Designing an antibody against a DUF6504 protein

The target is a DUF6504 domain-containing protein from Bacillota, possibly just one domain of it.

Target sequence: MMFEEIKEPVTVVAVFSRSKVAPRLFTWRQRNYSISRVTASWSDYEGEARRLFFSVVTDGANLYELCFHTRSLQWNLLRIYHD

The site is largely a surface of strands, including target T39 to S43, Y45, L63 and Y81. Target R18, K20 and R50 supply positive charge, while M1, A61, N62 and D83 lie in loops. The binder is an antibody Fv, numbered sequentially along each chain.

Starting design: VH: EVQLVESGGGLIQPGGSLRLSCAASGLRFSYYNLSWVRQAPGKGLEWVSVIRVSGETDYADSVKGRFTISRDNSKNTLYLQMNSLRAEDTAVYYCARLGSHLESWGQGTLVTVSS VL: DIQMTQSPSSLSASVGDRVTITCQASQDIEDDLNWYQQKPGKAPKLLIYDADSLKTGVPSRFSGSGSGTDFTFTISSLQPEDIATYYCQQGLIPPYTFGQGTRLEIK

Modelled complex:
């Protein structure tokens, strides 16, 4: 699989319901990406801080990997996986 | 529809090696994290391993250092290389895709480790 | 590792009965709790994810509740086709451990 490592801050519109976070849209380099499907979500710990990961599909074939840092409340786009 | 089919199971002696395969149709493996789960005869389910879209892997402690999960997205296939097999590894091995939970389970392939 | 303890280990009930199975996590897993059904000789099938979310296509007689460490799975009116073993599983962090299972039979 070909991927592009990005590791950049992004703005995310997300729904917070109870303890769950569901990203709906992200803005990267002034372009909006509507999330049509979350294909996977998982978490890990960086020290004591929990990170939430989401693999998402938009209107194209690319897969975007987003990360939410629960302590800083920051979102990053980590990788783009190209078809 | 989505189908996952495991293969490569069989009878092997303790200390031996075996490679399991999981082939998929109706599902693009490149989009998903993938897992192996096993079930010893008459026993409960035990999560074994995950490989993420990124290539990051993780394992249950009982198999760390002996099992290696891998994938070939061009062949839409998941693998489990099992080395230094023990009698305790005797189980039906299932592959599944991992979203926030396990879905699209295959039918399983039996691995029997016995002298 | 997060340990998952199910109760009861086995259970027998009549068609139409309300069935309840519990699952307890050894530490707070928020609502990252999944329920699977496994019939003899078959692979497990997801019924409920995130503690209370019913998977599409699963009959509404199945439900789940709970958060933190204590979770409950309920069949509101038992049907003959519900004979199976049921497993809970935490999805918070690896290893993604399962409960030991609850075998359900019809009287």
């Amino acid at each position: 699989m070909m991927f592009e490592e990005i590791k950049e801050p992004v703005t995310v519109v997300a729904v917070f319901s109870r303890s769950k976070v569901a990203p709906r849209l992200f803005t990267w380099r002034q372009r909006n990406y509507s999330i049509s499907r979350v294909t996977a979500s998982w978490s890990d710990y960086e020290g004591e801080a929990r990170r939430l990961f989401f693999s998402v599909v938009t209107d194209g074939a690319n897969l975007y990997e987003l990360c939410f840092h629960t302590r800083s409340l920051q979102w990053n786009l980590l990788r783009i996986y190209h078809d | 529809e989505v189908q996952l089919v495991e293969s490569g199971g069989g009878l092997i002696q303790p200390g031996g090696s075996l490679r399991l395969s999981c082939a998929a149709s109706g599902l693009r493996f490149s989009y998903y994290n993938l897992s192996w789960v096993r079930q010893a005869p008459g026993k409960g389910l035990e999560w074994v391993s995950v490989i993420r879209v990124s290539g990051e892997t993780d394992y249950a402690d009982s198999v760390k250092g002996r099992f290696t999960i891998s994938r070939d997205n061009s062949k839409n296939t998941l693998y489990l290389q099992m080395n230094s097999l023990r009698a305790e590894d005797t189980a039906v091995y299932y592959c599944a895709r991992l979203g926030s939970h396990l879905e699209s389970w295959g039918q399983g392939t039996l691995v029997t480790v016995s002298s | 590792d997060i340990q998952m303890t199910q109760s009861p280990s086995s259970l027998s009930a009549s068609v139409g009965d309300r069935v309840t199975i519990t699952c307890q996590a050894s530490q707070d897993i928020e609502d990252d709790l999944n329920w699977y059904q496994q019939k003899p000789g078959k692979a497990p099938k997801l019924l409920i994810y995130d503690a209370d979310s019913l998977k599409t296509g699963v009959p509404s007689r199945f439900s789940g509740s709970g958060s933190g460490t204590d979770f409950t799975f309920t069949i509101s009116s038992l049907q003959p086709e519900d004979i199976a073993t049921y497993y809970c599983q935490q999805g918070l962090i690896p290893p993604y451990t399962f409960g030991q299972g609850t075998r359900l039979e019809i009287k």

Every structure and outcome here comes from computer prediction, and none has been confirmed by experiment. Each variant is made from, and compared with, the current lead, the best design up to that point.

Problem: Does heavy-chain S100→A enhance predicted binding to the target?

Solution: No, it reduces predicted binding. The serine, in CDR-H3, only grazes target S41, yet alanine leaves the complex without a reliable pose. The hydroxyl may support the loop, but so faint a contact does not explain the loss.

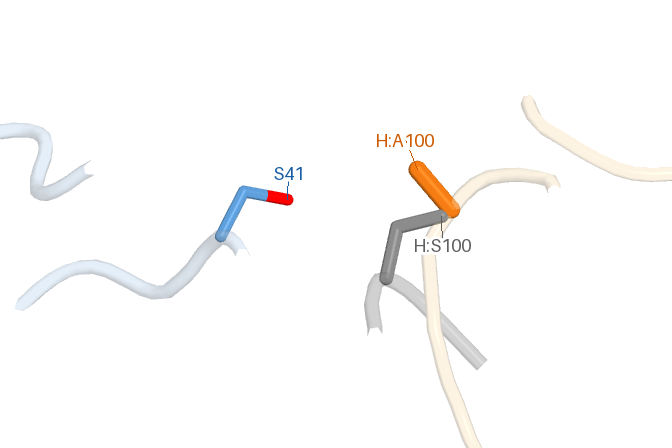
Heavy-chain S100→A near target S41, with the old side chain gray, the new one orange and target residues blue. Only one of the repeated predictions is pictured each time, with dashes for its possible hydrogen bonds; a bond that most other predictions lack is treated as absent in the text.

Problem: Does heavy-chain N33→I tend to improve or spoil modelled binding?

Solution: It tends to spoil it badly in the model. The CDR-H1 asparagine rests against target W42, whereas the isoleucine variant has no dependable pose. A branched, nonpolar side chain may fit this spot poorly.

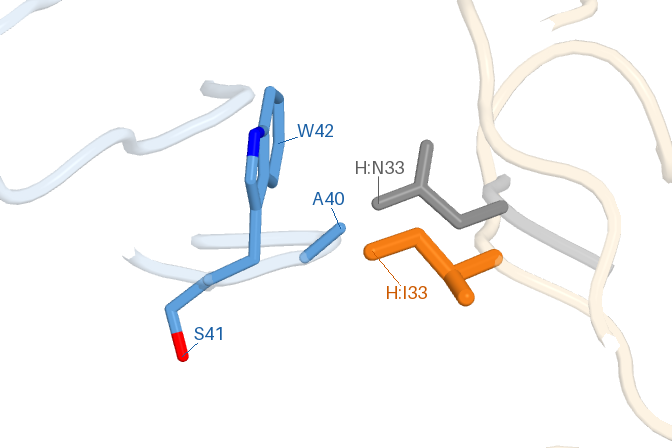
Heavy-chain N33→I beside target A40, S41 and W42.

Problem: Is heavy-chain G99→T deleterious to predicted binding?

Solution: No; it is predicted to be advantageous, and becomes the current lead. The CDR-H3 glycine merely brushes target T39, A40 and S41. Threonine forms a backbone-to-backbone hydrogen bond with S41, and heavy-chain Y31 gains contact with target A61. Being less flexible than glycine, threonine may steady the loop against the strand.

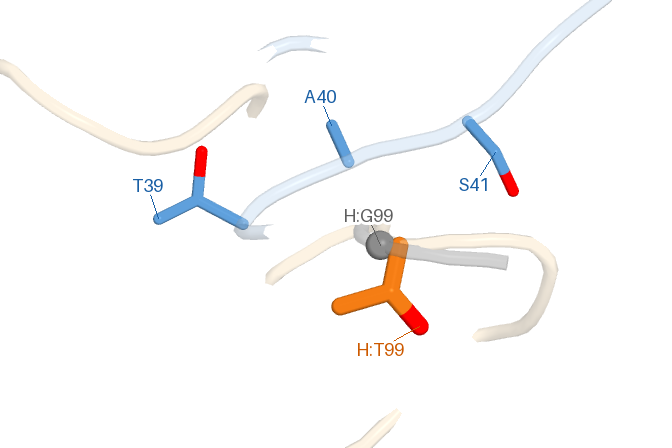
Heavy-chain G99→T beside target T39, A40 and S41.

Problem: Does heavy-chain Y31→H enhance computed binding?

Solution: No, computed binding falls. The CDR-H1 tyrosine lies against target M1, T39, V57, A61 and L63, hydrogen-bonding to the A61 backbone. Histidine keeps the residue's backbone hydrogen bond to T39 but packs only against T39 and L63. Its smaller, more polar ring probably covers this largely nonpolar patch less well.

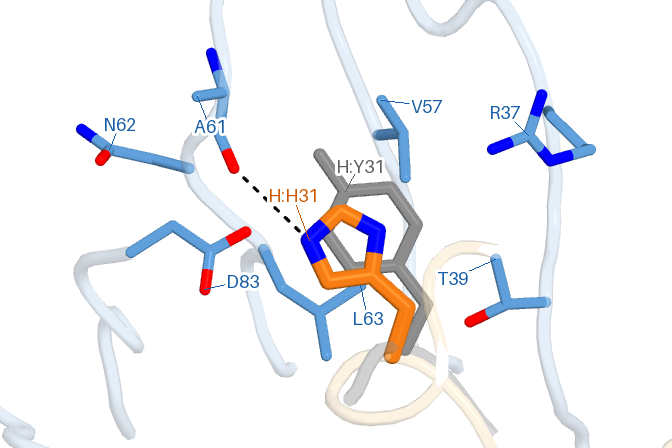
Heavy-chain Y31→H with target T39, V57, A61 and L63.

Problem: Would heavy-chain Y32→R be expected to improve or spoil binding?

Solution: It is expected to spoil it severely. Both residues touch target T39, but the tyrosine's hydrogen bond to target R37 gives way to a close approach of positive charges, which likely repel. The bond from heavy-chain T99 to target S41 also disappears.

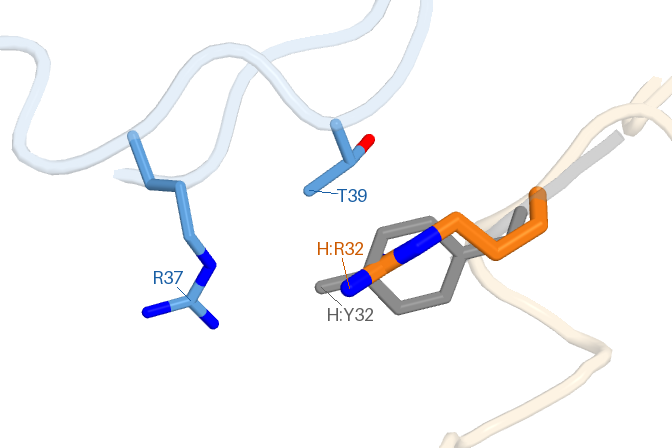
Heavy-chain Y32→R beside target R37 and T39.

Problem: Is heavy-chain Y32→G / light-chain D31→E deleterious to modelled binding?

Solution: Yes, deleterious in the model. Glycine loses the hydrogen bond to target R37 and hardly reaches T39. The CDR-L1 glutamate keeps a hydrogen bond to target S19, but its contact with R18 is no longer a salt bridge. Heavy-chain Y31 and T99 also lose contacts. Glycine may loosen CDR-H1, though this variant cannot separate the changes.

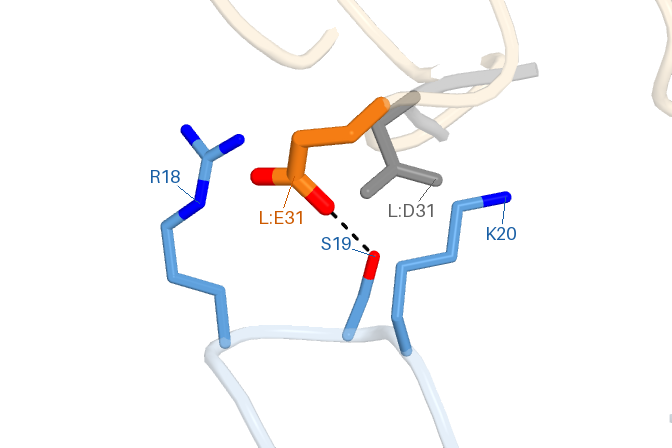
Light-chain D31→E with target R18, S19 and K20.

Problem: Does heavy-chain R52→Y / V53→L enhance predicted binding?

Solution: No, predicted binding is essentially unaltered, so the current lead stays. In CDR-H2, tyrosine lies against target W42 as arginine does, and leucine takes over valine's contacts with target L63 and Y81. Elsewhere, new packing on target A40 and W42 may offset lost hydrogen bonds to A61 and S41.

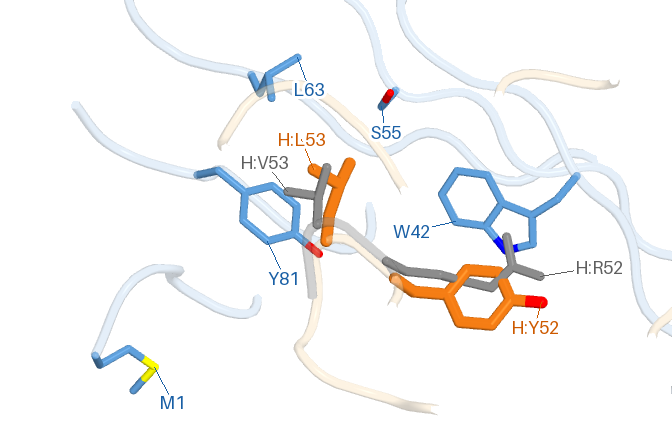
Heavy-chain R52→Y / V53→L with target W42, L63 and Y81.

Problem: Does heavy-chain S30→R tend to improve or spoil computed binding?

Solution: It tends to spoil computed binding. Serine touches only target M1, while arginine also reaches D83 and hydrogen-bonds to the backbone of A61, Y81 and H82. However, heavy-chain Y31 loses its hold on target A61, and T99 its bond to target S41. The long side chain seems to gain contacts at other residues' expense.

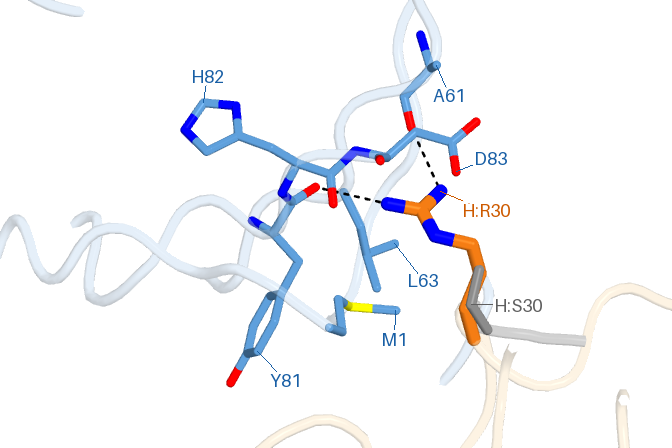
Heavy-chain S30→R with target M1, A61, Y81, H82 and D83.

Problem: Is heavy-chain V53→I / T99→Q deleterious to predicted binding?

Solution: No, it is predicted to be neutral, and is not kept. Isoleucine preserves the contacts with target L63 and Y81. Glutamine gives up the S41 bond, instead hydrogen-bonding to the target V38 backbone and lying against T39 and A40. One grip on the strand may substitute for another.

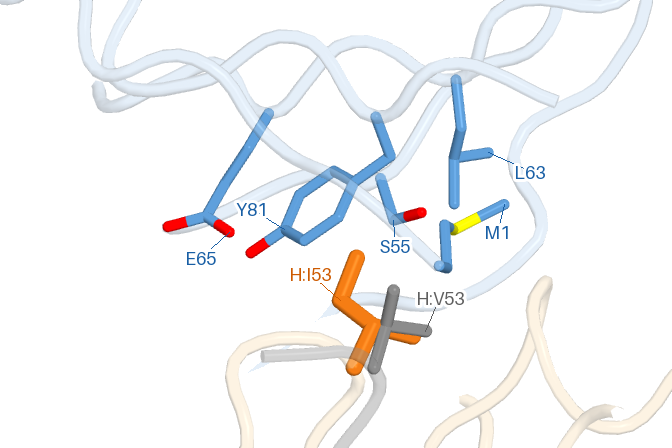
Heavy-chain V53→I near target L63 and Y81.

Problem: Does light-chain D52→N enhance modelled binding?

Solution: No, modelled binding is about the same, and the aspartate stays. Its salt bridges from CDR-L2 to target R18 and K20 give way to a hydrogen bond to R18. A neutral polar group appears sufficient here.

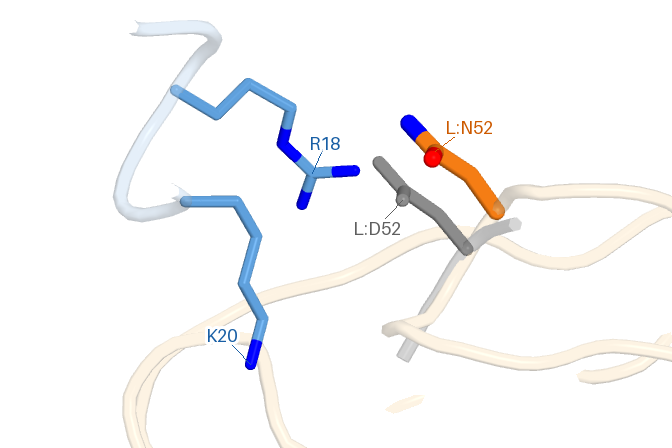
Light-chain D52→N beside target R18 and K20.

Problem: Would heavy-chain L98→R be expected to improve or spoil binding?

Solution: It is expected to spoil it. The CDR-H3 leucine skims target T39 and A40, and arginine skims these plus S41 and W42. These contacts offer little explanation, though a charge without a partner could be costly.

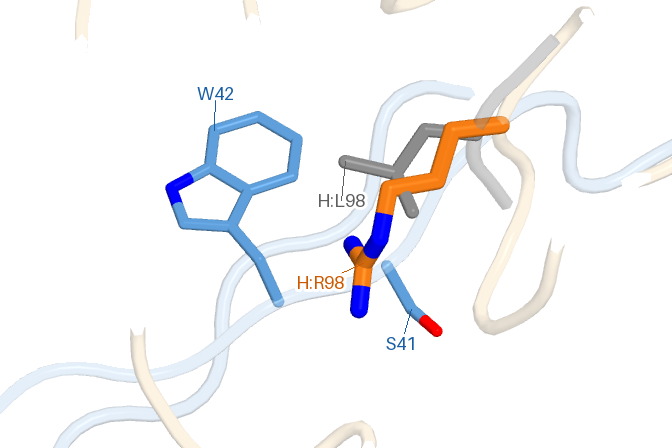
Heavy-chain L98→R near target S41 and W42.

Problem: Is heavy-chain R52→N / light-chain E30→Q deleterious to computed binding?

Solution: Yes, strongly deleterious by computation. The short asparagine scarcely reaches target W42, against which arginine packs. Glutamine reduces the salt bridge with target R50 to a hydrogen bond, and heavy-chain T99 loses its bond to target S41. Either change, or both, could be responsible.

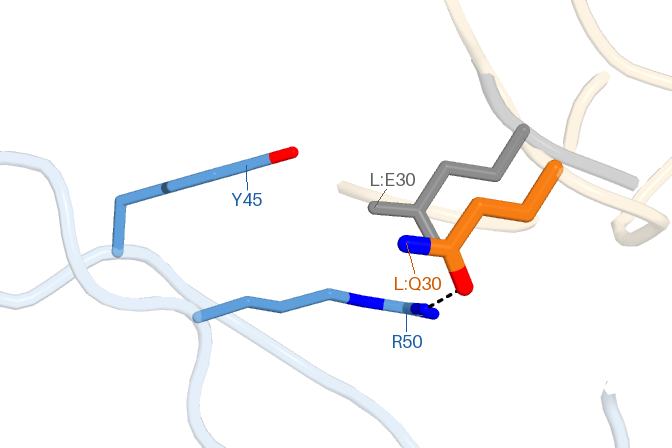
Light-chain E30→Q beside target Y45 and R50.

Problem: Does light-chain D50→N enhance predicted binding?

Solution: No, it weakens predicted binding. Both residues lie against target K20, but asparagine lacks the negative charge that complements lysine, a plausible cause. Heavy-chain S30 also loses touch with target M1.

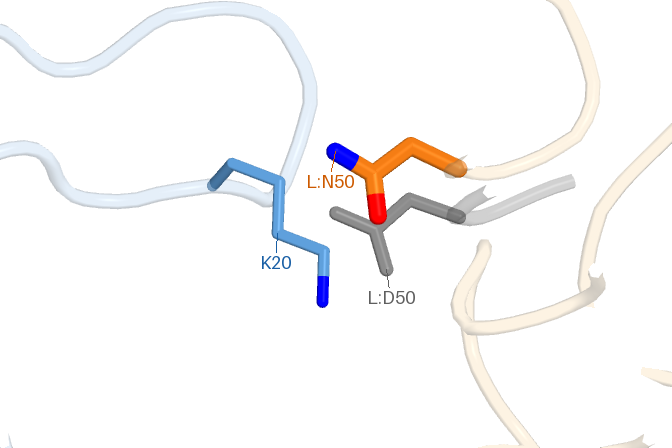
Light-chain D50→N beside target K20.

Problem: Does heavy-chain Y31→H / V53→I tend to improve or spoil modelled binding?

Solution: It tends to spoil it in the model. Histidine retains only the backbone hydrogen bond to target T39, shedding all of tyrosine's packing. Isoleucine adds target M1 to its L63 and Y81 contacts without rescuing the variant. The outcome resembles that of histidine alone.

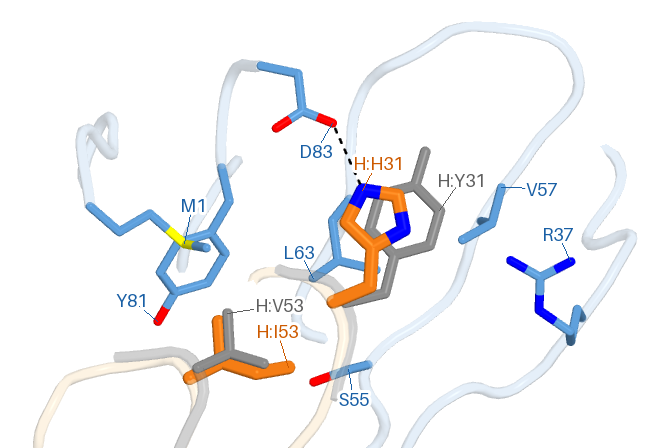
Heavy-chain Y31→H / V53→I with target M1, V57, L63 and Y81.

Problem: Is heavy-chain Y32→L / light-chain D31→E deleterious to predicted binding?

Solution: No; it is predicted to be advantageous, and both changes enter the current lead. Leucine gives up target R37 and T39 and makes no lasting contact, while glutamate keeps the S19 hydrogen bond but loses the R18 salt bridge. Heavy-chain Y31 leaves target T39, but heavy-chain R97 now hydrogen-bonds to the T39 backbone, and heavy-chain R28 to that of target A61. The same glutamate fares worse alongside glycine, so leucine makes the difference between those variants, perhaps by shaping the loops.

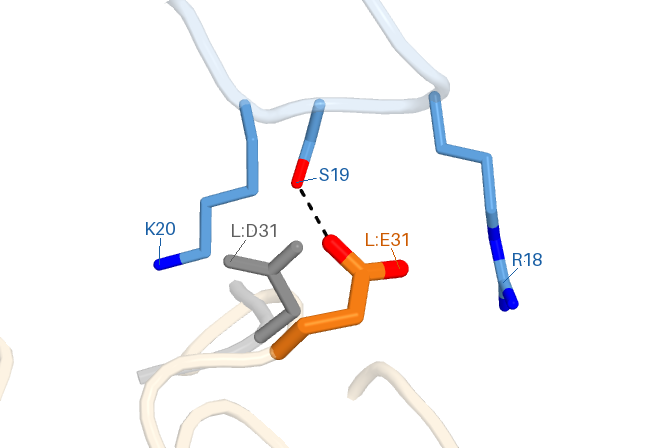
Light-chain D31→E near target R18, S19 and K20.

Problem: Does heavy-chain Y31→F enhance computed binding?

Solution: Yes, it enhances computed binding and becomes the current lead. Phenylalanine loses target V57 and A61, including the hydrogen bond, but keeps M1, N62 and L63 and adds Y81. A large nonpolar ring apparently matters more here than the hydroxyl.

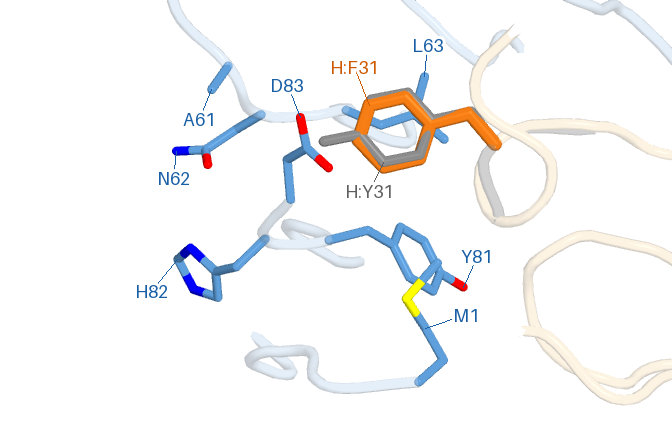
Heavy-chain Y31→F with target M1, N62, L63 and Y81.

Problem: Would heavy-chain L32→Y be expected to improve or spoil binding?

Solution: It is expected to spoil it greatly. Unlike leucine, the restored tyrosine packs against target T39, and heavy-chain F31 gains a backbone hydrogen bond there. But F31 loses target N62, and heavy-chain R97 loses its bond to target T39. This suggests that leucine helps indirectly, letting nearby residues settle more favorably.

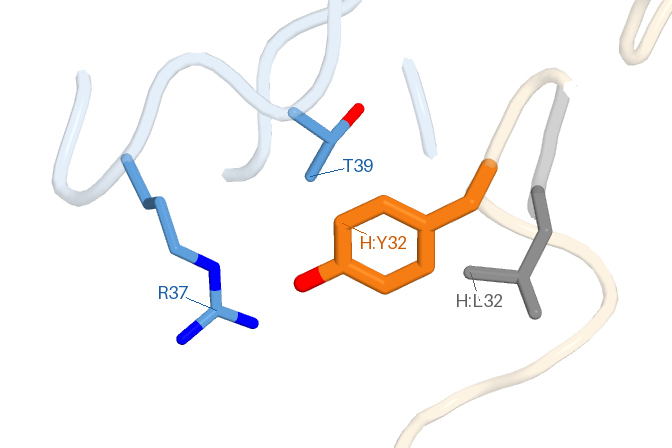
Heavy-chain L32→Y beside target R37 and T39.

Problem: Is heavy-chain V53→I deleterious to modelled binding?

Solution: Yes, deleterious in the model. Isoleucine meets target L63 and Y81 just as valine does, but heavy-chain R97 now lies close to the like-charged target R37. The extra bulk may shift the fit unfavorably in this lead.

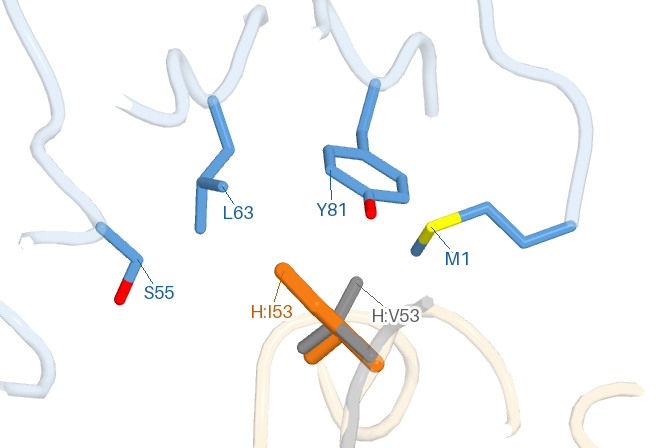
Heavy-chain V53→I with target M1, L63 and Y81.

The best design overall carries heavy-chain Y31→F / Y32→L / G99→T and light-chain D31→E. Its predicted binding is far better than the starting design's, and its interface is modelled with confidence.

Final design: VH: EVQLVESGGGLIQPGGSLRLSCAASGLRFSFLNLSWVRQAPGKGLEWVSVIRVSGETDYADSVKGRFTISRDNSKNTLYLQMNSLRAEDTAVYYCARLTSHLESWGQGTLVTVSS VL: DIQMTQSPSSLSASVGDRVTITCQASQDIEEDLNWYQQKPGKAPKLLIYDADSLKTGVPSRFSGSGSGTDFTFTISSLQPEDIATYYCQQGLIPPYTFGQGTRLEIK

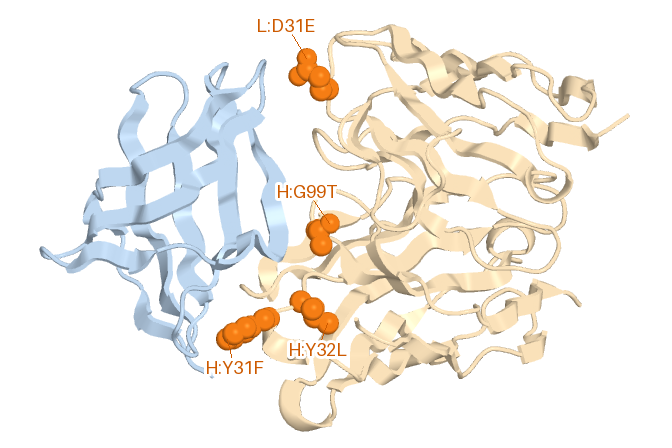
The final complex, with the target pale blue, the binder pale orange and the changed side chains as orange spheres.

What does this target want from a binder? The predictions favor nonpolar cover for the patch around target L63 and Y81, with phenylalanine at heavy-chain 31 and a compact valine at 53. Along the target strand, they favor heavy-chain T99 bonding backbone to backbone with S41, heavy-chain R97 bonding to the T39 backbone, and a side chain at heavy-chain 52 large enough to reach W42. Leucine is preferred at heavy-chain 32 despite having no steady target contact.

On the light chain, the favored design presents acidic E30, D32 and D50 to target R50 and K20, while position 52 tolerates asparagine. Light-chain E31 meets target S19, and light-chain L92 and I93 rest against target R50 and Y45.

The predictions disfavor arginine at heavy-chain 30, 32 or 98, positive charge near target R37, histidine at heavy-chain 31, isoleucine at 33, alanine at 100, and neutralizing light-chain D50. Added contacts at one position are best judged by what they cost the rest of the interface.